Q: How does a nanobody grip a site where greasy helix side chains sit beside charged groups and polar loops? The target is a response regulator transcription factor from an unclassified Bradyrhizobium, possibly just one domain.

Target: MQACDHIIIVDDDPSILKAVARLLRREGYKPVPFSSVTAFKANAELERAACVILDINLQDGSGIELRQYLNASRADVPVIFITGNEEPAVRQAALNAGCVALVSKPFSASELLVPIKKAVGA

Starting nanobody: QVQLQESGGGLVQAGGSLRLSCTYSGQISRIFLMGWFRQAPGKERETVATILSGSGTPQYADAVKGRFTISRDNAKDTVYLEMNSLKPEDTAVYYCASFSGGRRSKTEANWGQGTQVTVSS

A: It has to cover the nonpolar surface while supplying partners for the polar groups it buries. All structures and binding effects here are predictions and may be mistaken. Numbering is sequential along each chain. Substitutions are always in the nanobody, and each variant is compared with the template, the best design so far.

Q: L33 in CDR1 packs on target V90 and A93, and the backbone of G102 in CDR3 hydrogen-bonds to target N57. Is the variant with L33→I and G102→L expected to bind less well than the template?

A: Yes, weaker binding is predicted. I33 keeps only V90, and L102 loses the hydrogen bond. Either loss could outweigh a new salt bridge from binder R104 to target D13.

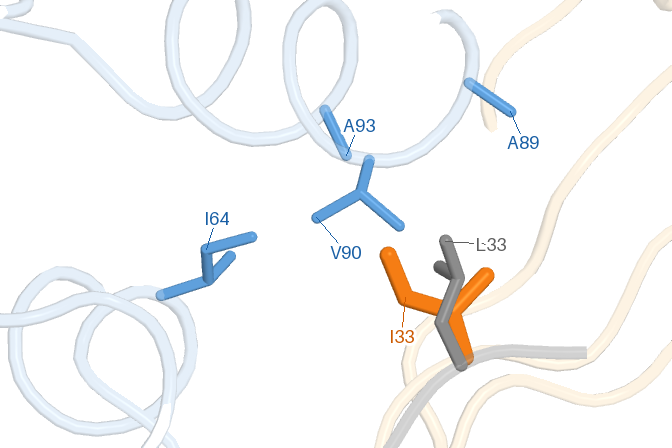
L33→I near target V90 and A93, with the old side chain gray, the new one orange and target residues blue. In every panel, a dashed line is a polar contact in that particular model; only those that persist from model to model count as bonds in the text.

Q: G101 in CDR3 grazes target N57 and L58. Would swapping in G101→Q improve our hit?

A: No, it's predicted to be a lateral change. Glutamine packs on target G61 and hydrogen-bonds to its backbone, perhaps gaining only what it costs to restrain a flexible side chain.

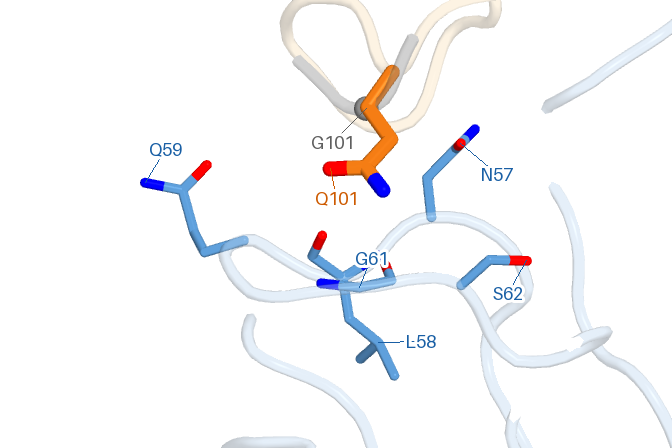
G101→Q near target N57, L58 and G61.

Q: S105 in CDR3 hydrogen-bonds to target D55, N57 and K105. Is S105→A with G101→D better, worse or the same?

A: Worse, by prediction. D101 packs on N57, but A105 makes none of those bonds. The missing hydroxyl may be responsible, though the added charge could matter too.

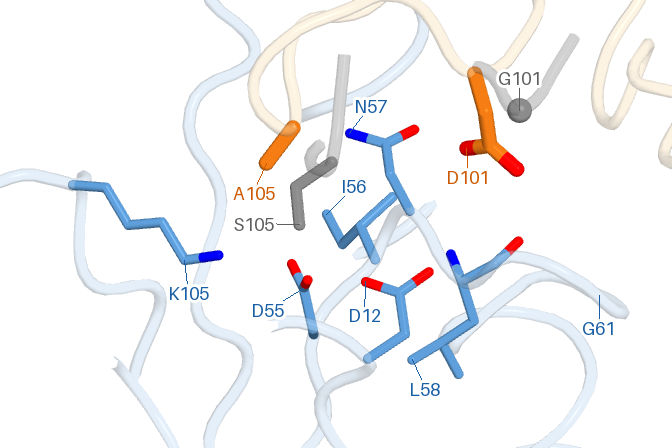
S105→A and G101→D near target D55, N57 and K105.

Q: L52 in CDR2 rests on target I64 and Q68, and L33 on V90 and A93. Is the effect of L52→M with L33→T positive, negative or null?

A: Strongly negative in the prediction. No reliable binding pose emerges, so contacts cannot explain it or separate the substitutions.

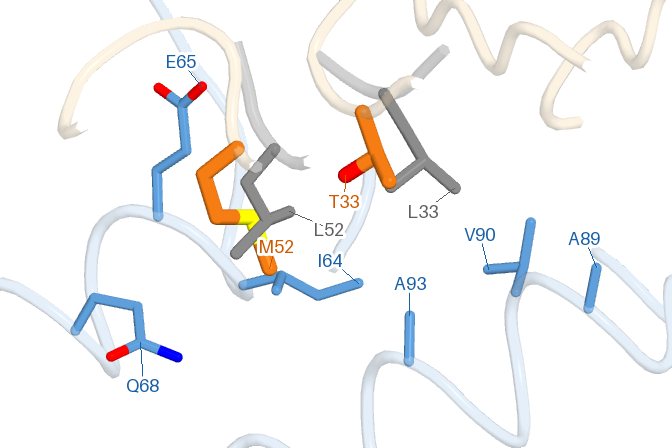
L52→M and L33→T near target I64, Q68, V90 and A93.

Q: Would L52→F alone, at that same contact with I64 and Q68, outcompete the template?

A: No, it is expected to lose. The ring keeps both contacts and adds target E65 and A93, so touching more is not enough. Its shape may fit less well.

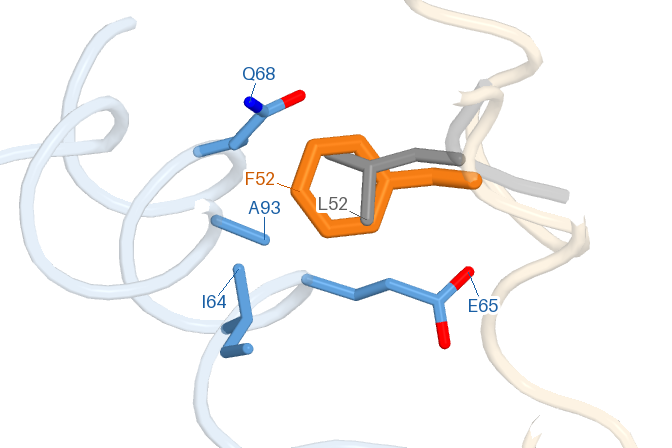
L52→F near target I64, E65, Q68 and A93.

Q: Does G101→T, replacing the glycine that skims target N57 and L58, improve predicted binding, or is it a liability?

A: It improves predicted binding and becomes the template. Threonine packs on target N57, G61 and S62. A compact, branched side chain probably fills this space with less flexibility to lose than glutamine.

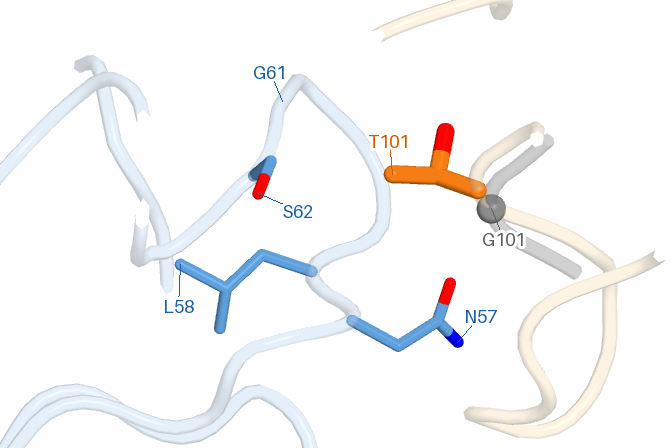
G101→T near target N57, G61 and S62.

Q: Besides T101 on that loop, binder T57 brushes target Q68, T107 packs on target N85, and E108 has no steady partner. Would predicted binding weaken with T57→G, T101→F, T107→I and E108→T?

A: Yes, much weaker binding is predicted, with no trustworthy pose. A ring at 101 might crowd the loop, but the cause is unresolved.

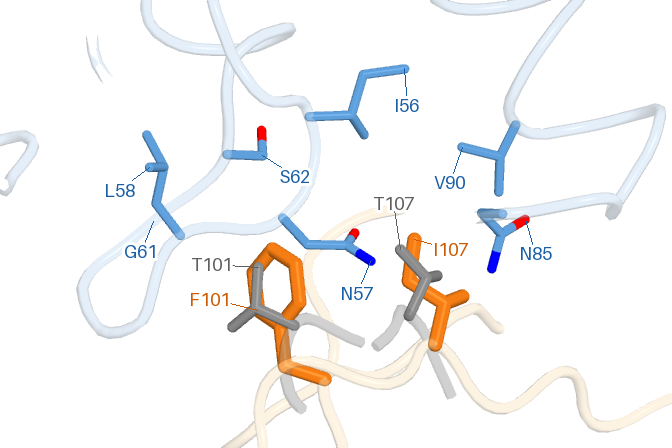
T101→F and T107→I near target N57, G61, S62 and N85.

Q: In CDR2, G54 and T57 lightly touch target E65 and Q68 respectively. Binder I28 and P58 make no lasting contact. Would adopting I28→T, G54→L, T57→V and P58→T improve our hit?

A: Yes, an improvement is predicted, and all four enter the template. L52 and L54 pack on E65, the backbones of binder residues 53 to 55 hydrogen-bond to it, and V57 packs on Q68, although S55 loses its bond to Q68. CDR2 seems to settle around the glutamate, but no single substitution can be credited.

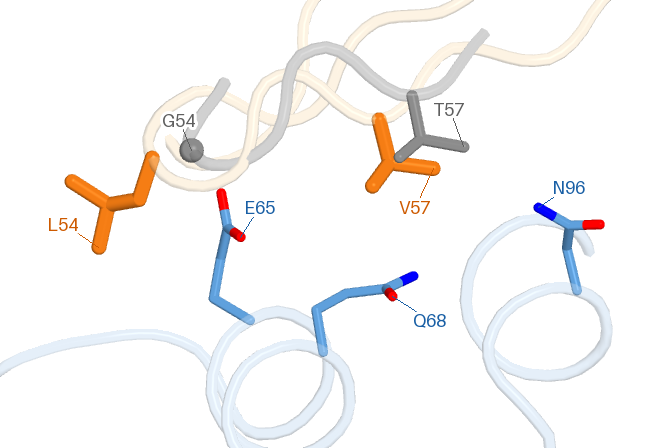
G54→L and T57→V near target E65 and Q68.

Q: L52 now lies against target I64, E65 and Q68, while S105 bonds to target D55 and K105. Is L52→I with S105→P better, worse or the same?

A: Worse, as modelled. I52 retains only Q68, proline makes neither bond, and binder S53 and S55 lose their bonds to E65. Both loops may pay a price, despite some new contacts elsewhere.

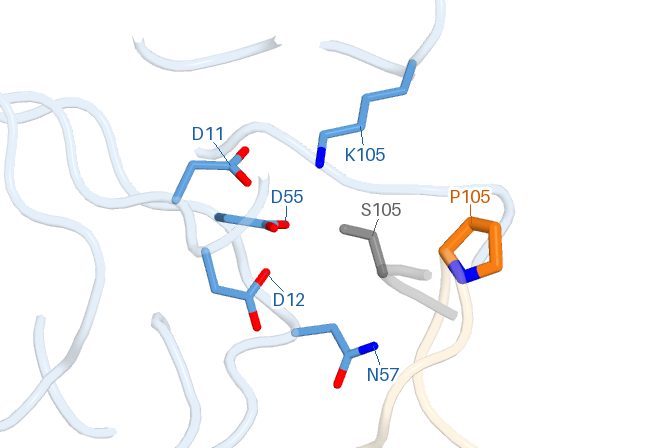
S105→P near target D55, N57 and K105.

Q: What is the effect of L33→G, at the contact with target V90 and A93: positive, negative or null?

A: The computed effect is strongly negative, and no dependable pose remains. Removing the side chain probably leaves a gap over this nonpolar patch.

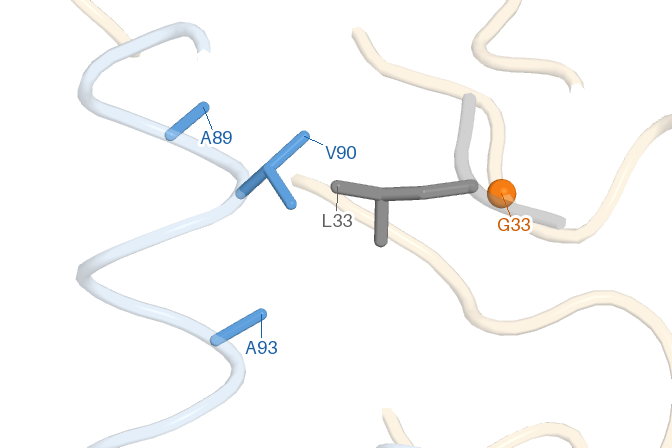
L33→G near target A89, V90 and A93.

Q: A109 in CDR3 packs on target E87. Would A109→S outcompete the template?

A: Plausibly not; the predictions are evenly matched, so alanine stays. Serine adds a hydrogen bond to E87, which may merely replace one with water.

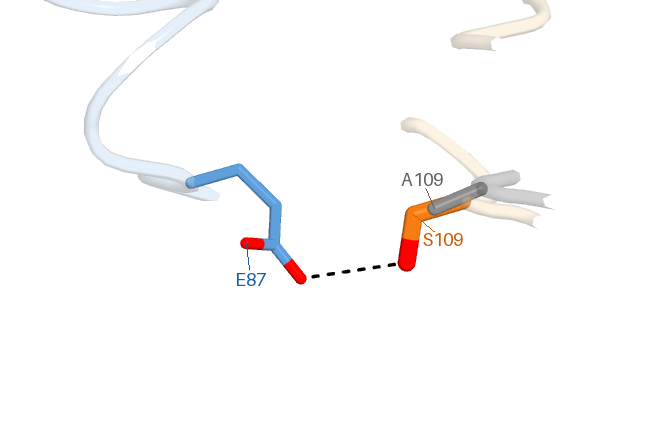
A109→S beside target E87.

Q: T101 contacts target N57 and S62, and S105 bonds to target D55 and K105. Does T101→G with S105→A help, or is it a liability?

A: It's a predicted liability. Both new residues only graze N57, though binder R30 gains contact with target Q59. Undoing the helpful threonine could explain this, leaving serine's share uncertain.

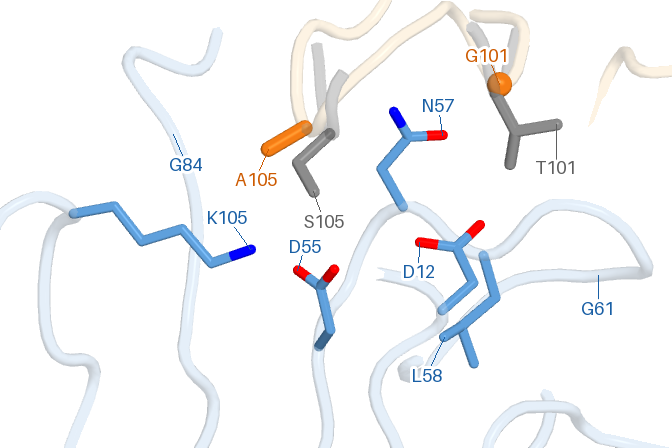
T101→G and S105→A near target D55, N57 and K105.

Q: L52 covers target I64, E65 and Q68. Is the L52→T variant expected to bind less well than the template?

A: Yes, weaker binding is predicted. Threonine leaves I64 and hardly reaches the others, and binder S55 loses its bonds to E65. With phenylalanine also losing, leucine's size and shape appear to suit this spot.

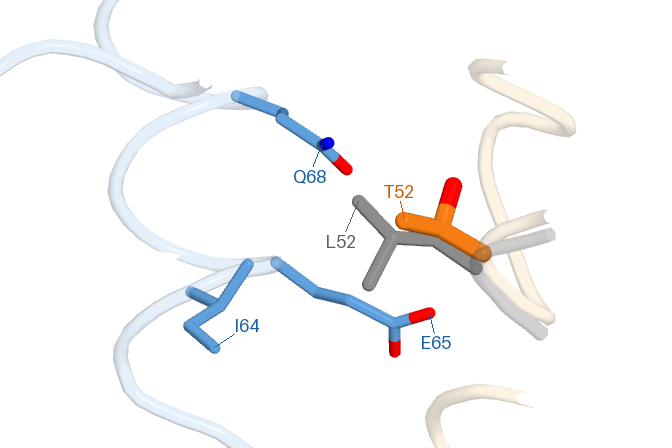
L52→T near target I64, E65 and Q68.

Q: F99 in CDR3 spans target E87, A89 and V90. Would switching to F99→L improve our hit?

A: No, a large setback is predicted. Leucine reaches only V90, and binder L33 loses both V90 and A93. The ring probably supports L33 as well as covering the target.

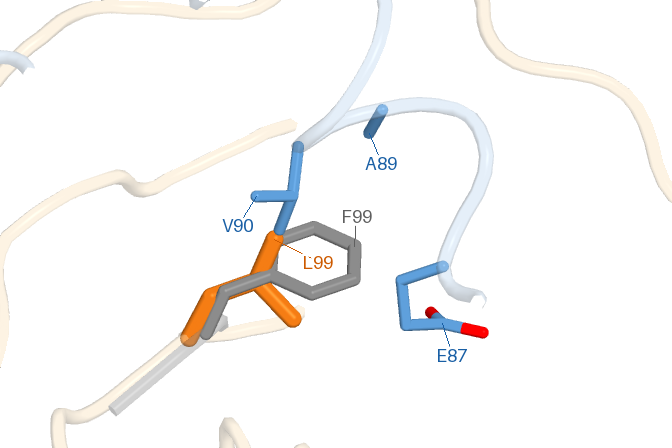
F99→L near target E87, A89 and V90.

Q: F32 in CDR1 packs on target S62 and V90, L33 on V90 and A93, L54 holds target E65, and S105 bonds to target D55 and K105. Is F32→N with L33→I, L54→F and S105→T better, worse or the same?

A: Far worse, by prediction. N32 loses V90 and I33 loses A93, while F54 still holds E65. T105 trades its partners for target N57, and binder G102 loses its bond there. Thinner nonpolar cover is a plausible cause, though not isolated.

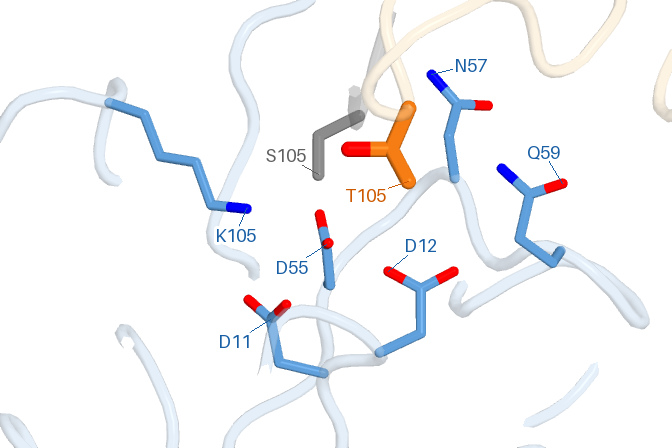
S105→T near target D55, N57 and K105.

Q: G102 bonds to target N57 through its backbone, and R104 in CDR3 has no steady partner. Is the effect of G102→S with R104→G positive, negative or null?

A: Positive in the prediction, so both join the template. S102 bonds to N57 through side chain and backbone, and the G104 backbone joins in. Binder T101 leaves N57, but K106 gains target G84, and T107 gains N57 and E86. Glycine may let the loop bend around the asparagine, though the two effects cannot be separated.

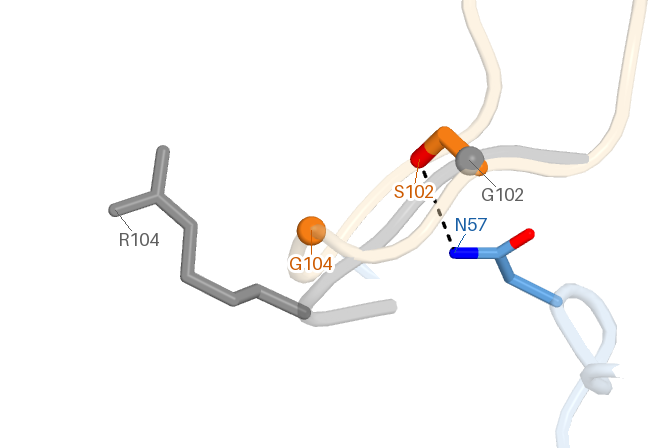
G102→S and R104→G beside target N57.

Q: F32 covers target S62 and V90. S53 bonds to target E65, S102 to N57, and K106 to the N85 backbone while packing on G84 and N85. Would F32→L, S53→G, S102→Y and K106→I outcompete the template?

A: No, that variant is expected to lose badly. L32 keeps only V90, the other three lose their hydrogen bonds, and binder G104 lets go of N57. The damage is probably shared.

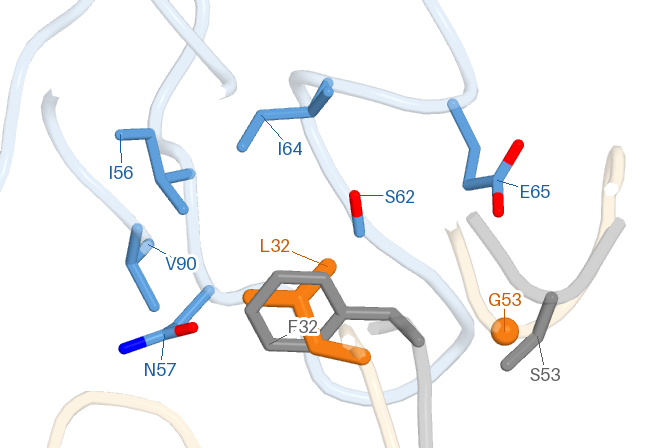
F32→L and S53→G near target S62, E65 and V90.

Q: Which design is best overall?

A: The one carrying I28→T, G54→L, T57→V, P58→T, G101→T, G102→S and R104→G. It is predicted to bind far better than the start, with a confidently modelled interface.

Final nanobody: QVQLQESGGGLVQAGGSLRLSCTYSGQTSRIFLMGWFRQAPGKERETVATILSLSGVTQYADAVKGRFTISRDNAKDTVYLEMNSLKPEDTAVYYCASFSTSRGSKTEANWGQGTQVTVSS

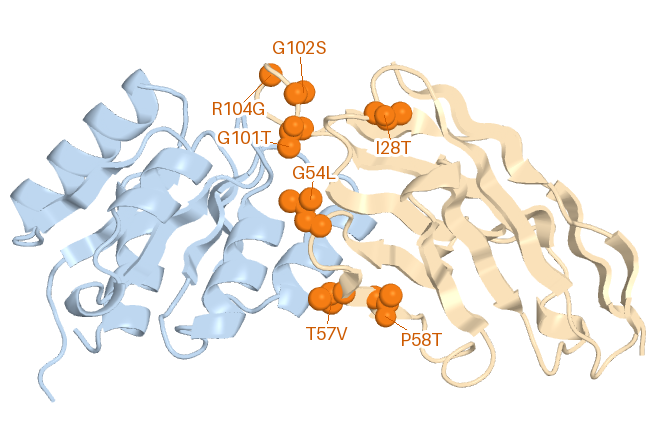
The final complex, with the target pale blue, the binder pale orange and side chains that differ from the start as orange spheres.

Q: What does this target want from a binder?

A: The predictions favor nonpolar cover over target A89, V90 and A93, supplied by binder F32, L33, F37 and F99. The evidence is clearest for leucine at 33 and the ring at 99, where shrinking either alone is very costly. Against target I64, E65 and Q68, they favor leucine at 52, with neither a ring nor a short polar group, and a CDR2 backbone that hydrogen-bonds to E65.

Along the polar loops, they favor small residues: threonine at 101 against target G61 and S62, and S102 with G104 around target N57, while K106 and T107 hold target G84 to E86. Keeping S105 is prudent, since every variant replacing it loses, though it is never changed alone and is not among the final contacts. Avoid trading these fitted contacts for bulk, or assuming that one more hydrogen bond improves predicted binding.